# Changes to a minibinder against a Chloroflexota PAS domain S-box protein

The target was a PAS domain S-box protein from Chloroflexota.

Target sequence: MNLHGKGQATEKSPYDASNELYQALFEQAADGIFIADAQGKYVEVNRCGCEMLGYTREEILALSMADLIPDEDVPLELDTLRASGTLLKERRLRCKDGRLLPVEISARVATASIRVTRIATCD

Starting binder sequence: PLFIILLSPPSPAAGEAEEEARRAAENAVERLPVRYRSRETGEEREVVFAKDARGRLYPDPGPDDDLRERYREARPRYREALFDLLSAFL

Predicted structure:
Amino acid sequence: MNLHGKGQATEKSPYDASNELYQALFEQAADGIFIADAQGKYVEVNRCGCEMLGYTREEILALSMADLIPDEDVPLELDTLRASGTLLKERRLRCKDGRLLPVEISARVATASIRVTRIATCD
Amino acid sequence: PLFIILLSPPSPAAGEAEEEARRAAENAVERLPVRYRSRETGEEREVVFAKDARGRLYPDPGPDDDLRERYREARPRYREALFDLLSAFL
């Protein structure tokens, strides 16, 4: 064996997903993916999320989760999400053109800080 | 804290679930198995994503003759994997 064999392999994190995997998961998932802050203000959205609702990314980033709830429907339960860490509901959301889109909303609290990456930008 | 939110089609009725699973199977051109370690439990997990010609990732419908039931099982696993993997980068 040559002395050029590997020394210590680069240690990977427990969630050892590459930037390529993250980019594929976020931008290419067939579901809409949104990231919101604790007040429900959107901070990121994938391509599918924009297409489903008919908004541009910039338009979504100006909205909150509550802005998509039809006036006649029950308000979103953000306090429950914050307390339990999860939410799974079937609701309808208001698209930009006014159409009501039936969806299943699945949400989780993430513990990480907000991270802005170029891979979240639509080209 | 941040919220990760997934918007999906509603849980399908029986006839819609079979058609959704059939469409997923017809569109799949590749399968992408992913292994990762759960952030919450430390356990290794494996999930398979179906991938279409446009590169979109969705639940693996499986190859067996019960597409509706197989796809039903794949959807919650797909969702959990998205949450776990996305959380690793947030």
């Amino acid at each position: 064996m040559n002395l050029h064999g590997k020394g210590q392999a680069t240690e990977k994190s427990p969630y050892d997903a590459s930037n390529e995997l993250y980019q594929a998961l976020f931008e290419q998932a067939a579901d809409g993916i949104f990231i919101a802050d604790a007040q429900g203000k959107y901070v990121e959205v994938n391509r599918c999320g924009c297409e489903m609702l008919g908004y541009t990314r910039e338009e979504i980033l100006a909205l909150s989760m509550a802005d998509l709830i039809p006036d006649e429907d029950v308000p979103l339960e953000l306090d429950t999400l914050r307390a339990s860490g999860t939410l799974l509901k079937e609701r309808r959301l208001r698209c930009k053109d006014g159409r009501l889109l039936p969806v299943e909303i699945s949400a989780r609290v993430a513990t990480a800080s907000i991270r802005v990456t170029r891979i979240a930008t639509c080209d | 804290p941040l919220f990760i939110i997934l918007l999906s089609p509603p849980s399908p009725a029986a006839g819609e679930a079979e058609e959704e699973a059939r469409r997923a199977a017809e569109n799949a051109v590749e399968r992408l198995p992913v292994r990762y370690r759960s952030r919450e439990t430390g356990e290794e997990r494996e999930v398979v994503f179906a991938k279409d010609a446009r590169g979109r990732l969705y639940p693996d419908p499986g190859p067996d003759d019960d597409l509706r039931e197989r796809y039903r099982e794949a959807r919650p696993r797909y969702r959990e994997a998205l949450f776990d993997l996305l959380s690793a980068f947030l």

All structures and binding effects below were computed, and none was measured.

## 1. L7T, Y36L, F83H

Following L7T, Y36L and F83H, the binder was predicted to bind more weakly than the starting design. In its first strand, L7 had rested against target F34, M52, L93 and I105. The smaller, polar threonine lost L93 and I105 while picking up V103, and may have filled this greasy site poorly. Binder L36 reached target I114 and V116, and binder H83 hydrogen-bonded to target S106.

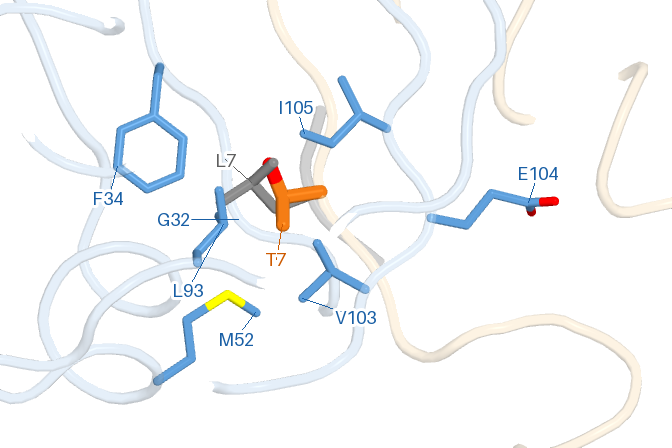
L7T near target F34, M52, L93 and I105, with the old side chain gray, the new one orange and target residues blue. These views use one predicted model apiece and draw its polar contacts as dashes; some don't hold up in repeat predictions, and the text doesn't count them.

## 2. P9V, R37N

The P9V, R37N mutant looked like a step backward in the prediction. Binder position 9 only grazed target E104 with either residue, and N37 brushed target T117 and R118 where arginine had held no steady contact. Binder L82 left target L25, but the contacts offered no clear explanation.

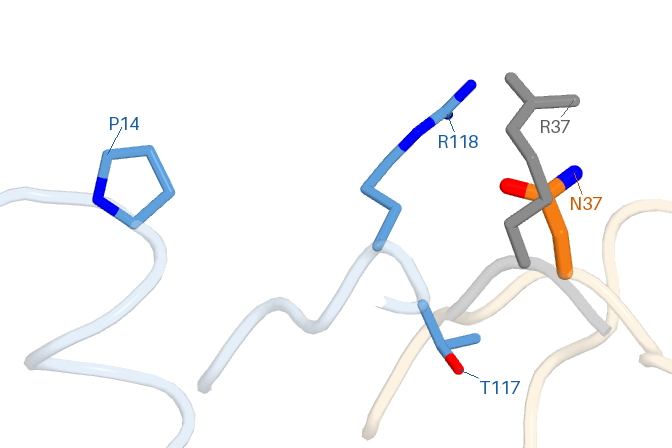
R37N near target T117 and R118.

## 3. F3I, R75Y, F83M

Set against the starting design, F3I with R75Y and F83M gave inferior predicted binding. Binder F3 had spread across target A36, A38, L78, L81, R82 and V109, whereas isoleucine kept only A36 and L81. In the binder's second helix, R75Y removed a salt bridge to target E104, and F83M gave up target S106. Any of these losses could have contributed.

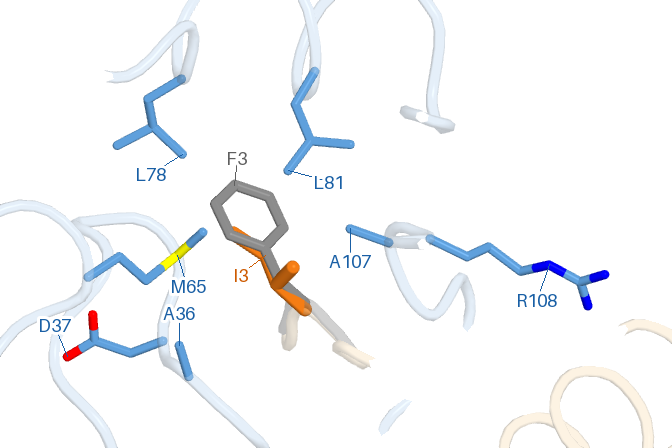
F3I near target A36, L78 and L81.

## 4. L7Y, R37L

With L7Y and R37L, the modelled complex seemed more loosely bound. Binder Y7 kept leucine's partners, added target V103 and hydrogen-bonded to target Y42, while binder position 37 still had no steady partner. The added contacts did not explain the decline, though a bulky polar ring may have been awkward in this nonpolar site.

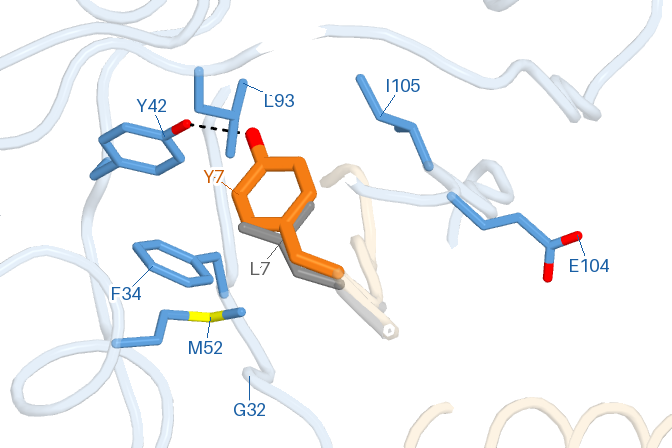
L7Y near target F34, Y42, M52, L93 and I105.

## 5. P1T, L2E, R39K

The model suggested that P1T, L2E and R39K left affinity lower than before. Binder T1 kept the backbone hydrogen bond to target A38 but no longer nestled against it. Binder E2 traded target D37 for S113 and stayed beside nonpolar I35, plausibly a poor neighbor for a charge. Binder position 39 had no steady contact either way.

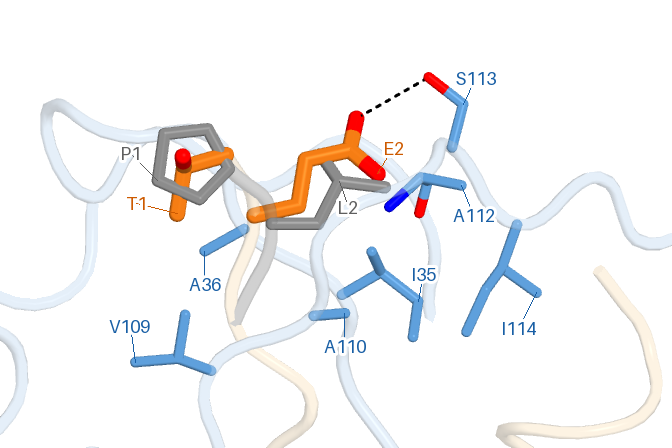
L2E and P1T near target I35, A110 and S113.

## 6. I4L, R79Q, L82F

Following I4L, R79Q and L82F, predicted binding was far weaker. Binder I4 had lain against target I35 and A110. Leucine, which branches farther from the backbone, lost both and kept only the backbone bond to target R108. R79Q also removed a salt bridge to target E104. Binder F82 added target A29 and I33, apparently without making up for these losses.

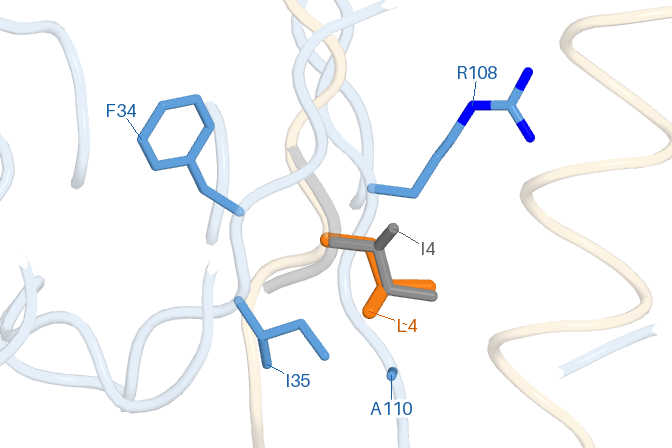
I4L near target I35, R108 and A110.

## 7. P10A, F83H

The P10A, F83H mutant looked like a predicted improvement and became the best design so far. Unlike proline, alanine has a backbone NH to donate, and binder A10 formed a backbone hydrogen bond with target P102, probably extending the strand pairing. Binder H83 kept phenylalanine's contacts with target S106, A107 and R108 and added hydrogen bonds to the side chain and backbone of S106. Binder S11 lost its bonds to target E90. F83H had also appeared in the weaker first mutant, so it was no guarantee of a gain.

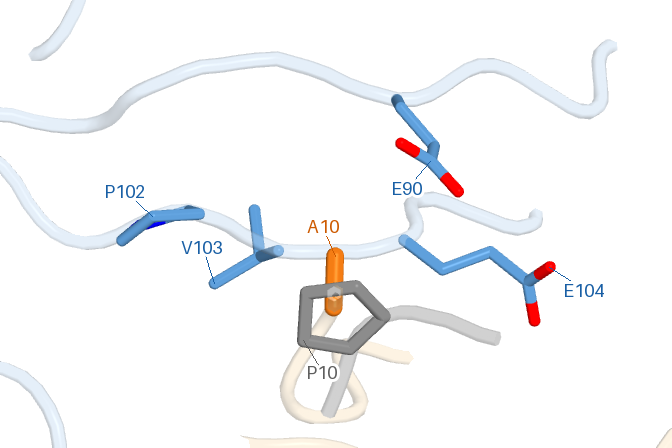
P10A near target E90, P102 and V103.

## 8. S11G, R54D, A88P

Set against the best design so far, S11G with R54D and A88P gave superior predicted binding, and all three were kept. Binder G11 and P88 had no steady target contact, and binder D54 only skimmed target Q28 and R47. Replacing a positive charge with a negative one near R47 may have helped, but the contacts did not settle it.

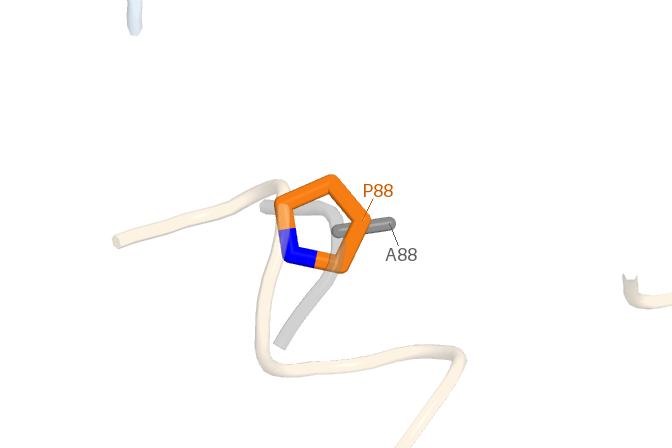
A88P, with no target residue close enough to be drawn.

## 9. F3R, L90I

With F3R and L90I, the modelled complex seemed about as tightly bound, so neither was kept. Binder R3 retained its backbone bond to target A36, and its long chain still touched A38, L81 and V109, although its charge sat near target R82. Binder I90 matched leucine's contacts with target I35 and A110. A ring at position 3 therefore appeared dispensable.

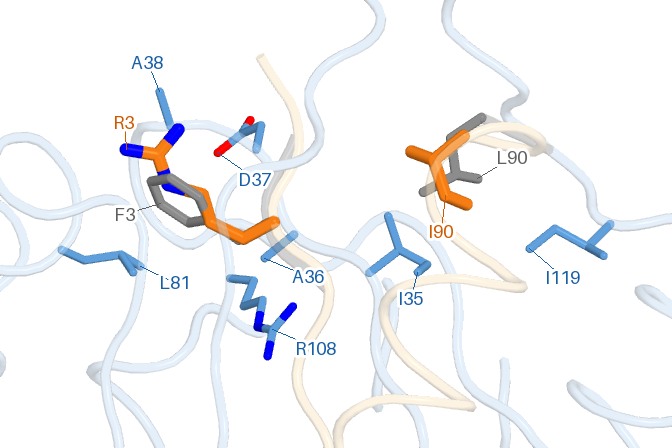
F3R and L90I near target I35, A36, A38 and L81.

## 10. R56Q, S87A

The model suggested that R56Q and S87A left affinity about where it was, and they were set aside. Binder R56 had a salt bridge with target E51 but lay near the like charge of target R47. Glutamine shed both, perhaps an even trade, and leaned on target A30. Binder A87 lost serine's hydrogen bonds to target T111.

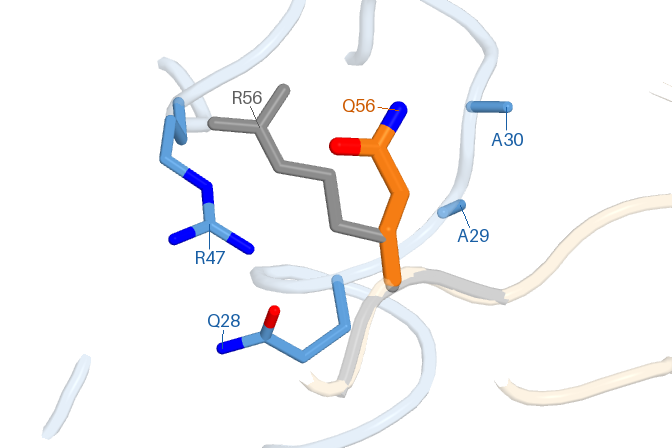
R56Q near target A30 and R47, with the old binder laid onto the new pose.

## 11. R39K, Y58L, L90M

Following R39K, Y58L and L90M, the binder was expected to bind more weakly. Binder K39 lost arginine's contact with target T111, while binder L58 still met target A30 and binder M90 added target Y22. Elsewhere, binder S8 and P9 lost target D31 and M52, respectively. These scattered losses pointed to no single cause.

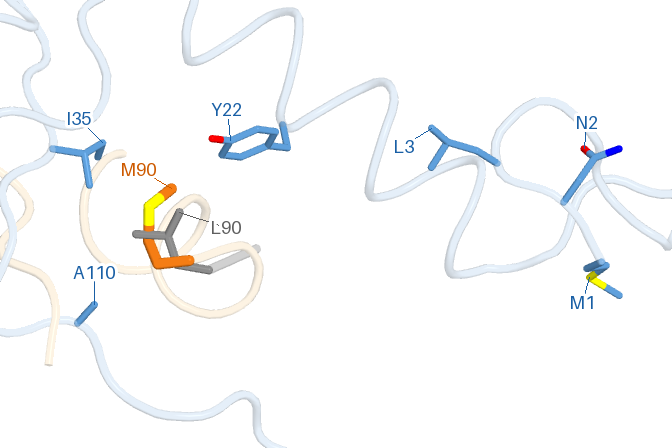
L90M near target Y22, I35 and A110.

## 12. I5F, F49L, S87T

The I5F, F49L, S87T mutant looked like a setback in the prediction. Binder F5 reached beyond target F34 and M65 to L76, L81, I105 and A107, but neighboring binder I4 exchanged target I35 and A110 for I33 and R108, suggesting that the ring had nudged the strand. Binder L49 nearly lost phenylalanine's hold on target L25, and binder T87 did not reproduce serine's bonds to target T111.

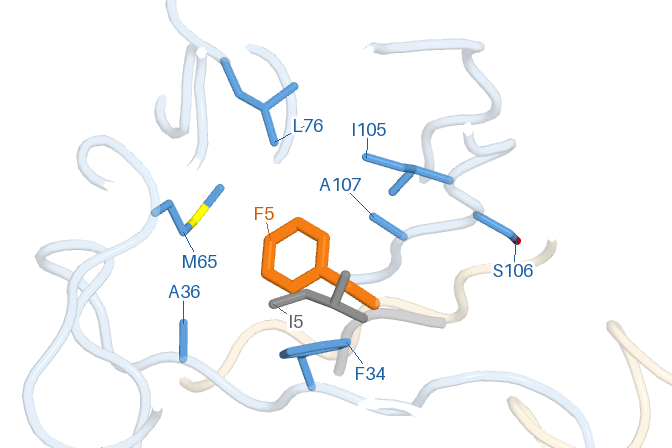
I5F near target F34, M65, L76 and I105.

## 13. L57P, D84E, F89T

Set against the best design so far, L57P with D84E and F89T gave far inferior predicted binding. L57, in the binder's fourth strand, had made backbone hydrogen bonds with target Q28 and A30, and proline, lacking an NH, made neither. F89T removed an aromatic contact with target Y22. Both losses plausibly outweighed the salt bridge from binder E84 to target R108.

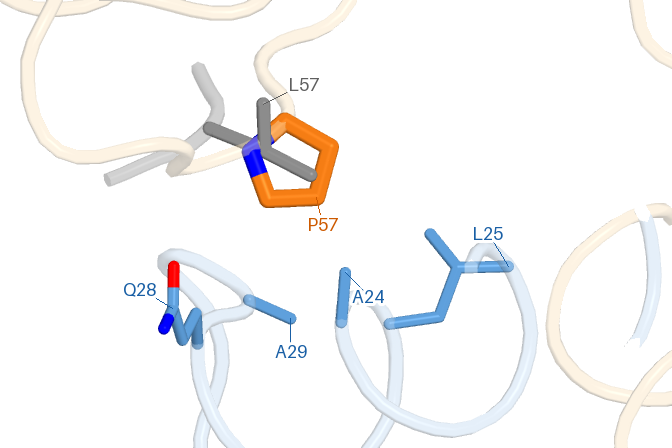
L57P near target L25, Q28 and A29.

## 14. I5V, L6I, S8M

With I5V, L6I and S8M, the modelled complex seemed just as tightly bound, and the changes were not kept. Binder V5 lost side-chain contact with target F34, I6 lost target I33, and M8 touched target D31 without serine's hydrogen bond. All three kept their backbone bonds, which may have mattered more than the exact side chains.

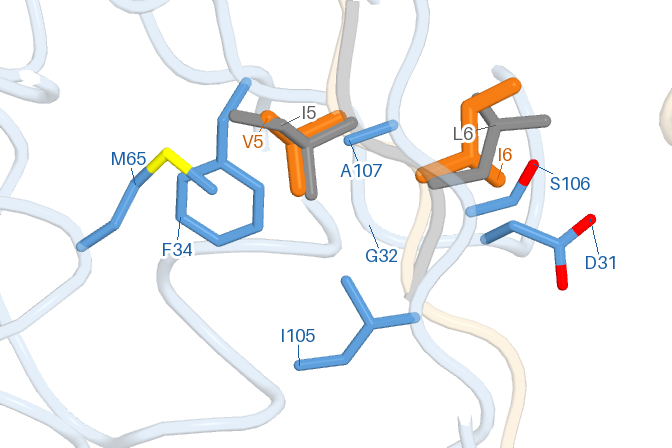
I5V and L6I near target F34, M65 and S106.

## 15. L2Y, L6K, H83Q

The model suggested that L2Y, L6K and H83Q left affinity far lower. Binder Y2 added target V43 and I114. Binder K6 swapped a nonpolar contact with target I33 for a salt bridge to D31, possibly at the cost of partly burying a charge. Binder Q83 still bonded to the side chain of target S106 but lost its backbone and A107, while gaining a bond to R108.

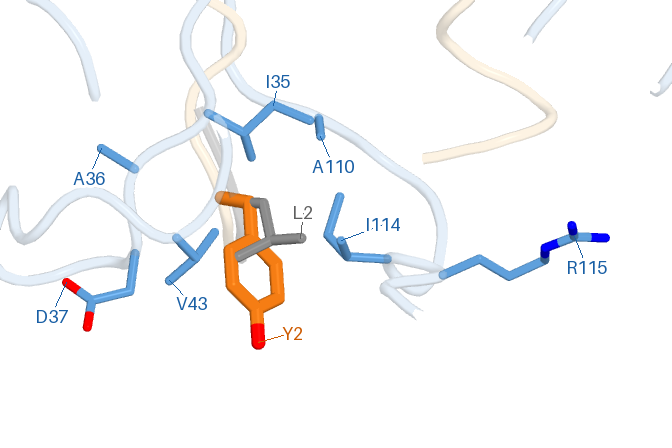
L2Y near target I35, D37, V43 and I114.

## 16. L6M, R75G

Following L6M and R75G, predicted binding was weaker. Binder M6 preserved leucine's contacts with target I33 and S106. R75G was the likelier cause, since it removed the salt bridge to target E104 and placed a flexible glycine in a helix.

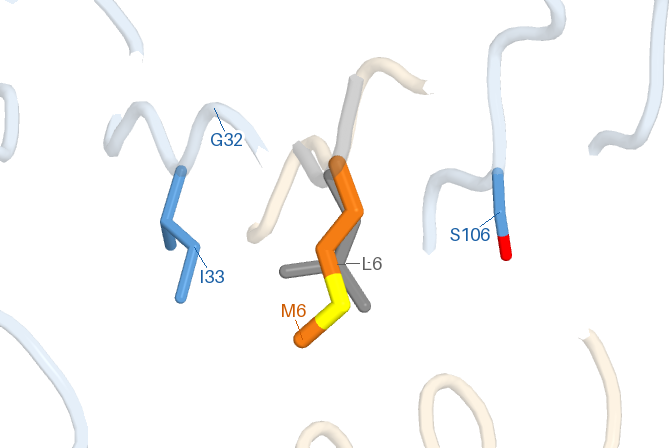
L6M near target G32, I33 and S106.

## 17. D64G, L67E, Y71I

The D64G, L67E, Y71I mutant looked like a step forward in the prediction and became the best design so far. None of these binder positions, in a loop and the second helix, touched the target steadily before or after. Contacts did not explain the gain, which may have come through the binder's own fold.

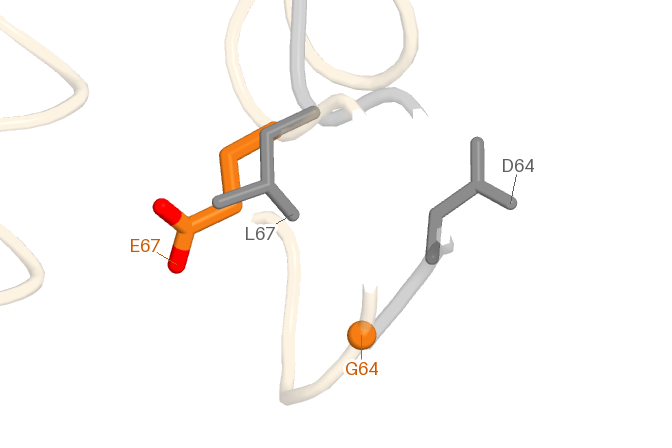
D64G and L67E, with no target residue close enough to be drawn.

## 18. L2M, S8R

Set against the best design so far, L2M with S8R gave indistinguishable predicted binding and was not kept. Binder M2, still nonpolar, stayed on target I35 and traded D37 for V43. Binder R8 lost serine's hydrogen bond to target D31, but binder R75 formed a salt bridge there, perhaps compensating.

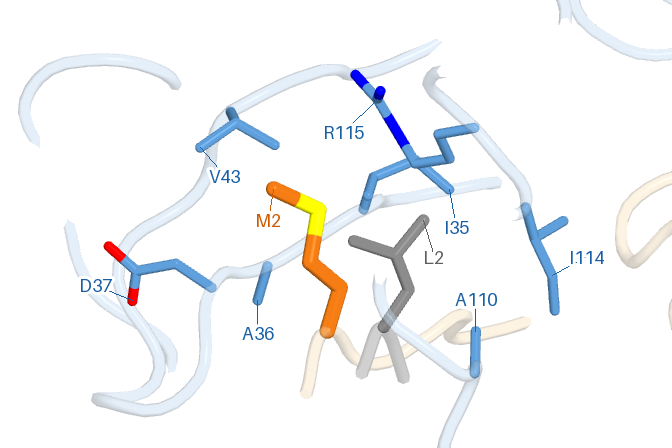
L2M near target I35, D37 and V43.

## 19. P1S, I5M

With P1S and I5M, the modelled complex seemed about as tightly bound, so these were also left out. Binder S1 lost the backbone bond to target A38. Flexible binder M5 added target I35, Y42, I105 and A107, while binder I4 slipped off I35. Wider contact brought no net predicted gain.

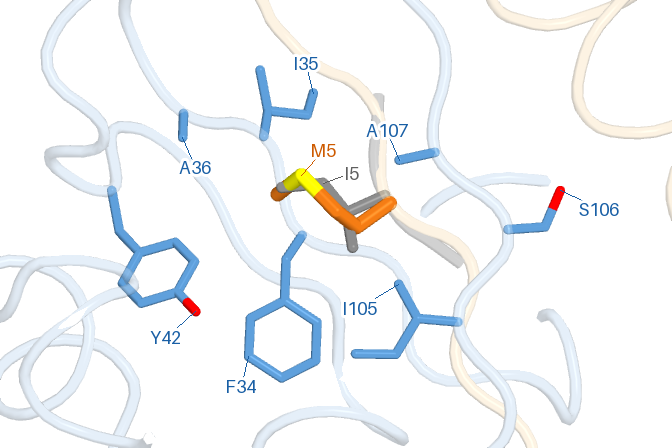
I5M near target F34, I35, Y42 and I105.

## What the predictions favored

The best design overall was mutant 17, carrying P10A, S11G, R54D, D64G, L67E, Y71I, F83H and A88P. It was predicted to bind far better than the starting design, with a confidently modelled interface.

Final binder sequence: PLFIILLSPAGPAAGEAEEEARRAAENAVERLPVRYRSRETGEEREVVFAKDADGRLYPDPGPGDDERERIREARPRYREALHDLLSPFL

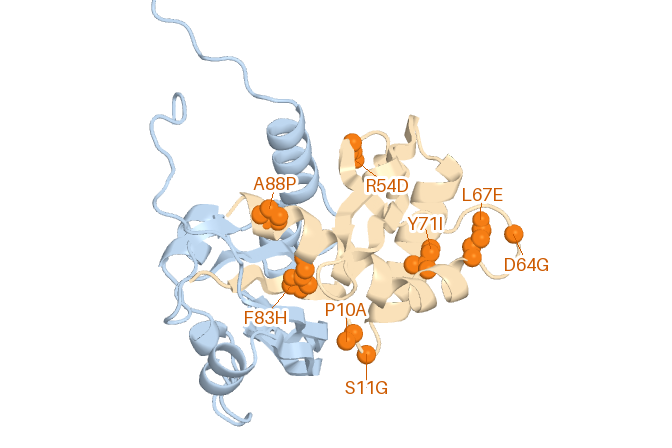
The final complex, with the target pale blue, the binder pale orange and side chains that differ from the start as orange spheres.

The predictions favored a binder strand hydrogen-bonded between target residues G32 to A38 on one side and P102 to A110 on the other. Because changes always came in groups, the side-chain preferences remained inferences. Isoleucine at binder position 4 suited target I35 and A110, and leucine at 7 suited the site formed by target F34, M52, L93 and I105. Medium-sized nonpolar residues fitted binder positions 2, 5 and 6, while 3 and 8 were more permissive. Binder positions 10 and 57 appeared to need a free backbone NH.

Around that strand, the favored designs kept binder R75 and R79 near target E104, histidine at binder position 83 against target S106, and large nonpolar residues at 49, 57, 86 and 89 against the target helix bearing Y22 and L25. The predictions argued against proline at binder position 57, lysine at 6, glutamate at 2, threonine or tyrosine at 7, and removing the arginines near target E104. Larger side chains at 2, 5 and 7 made more contacts without any predicted gain in binding.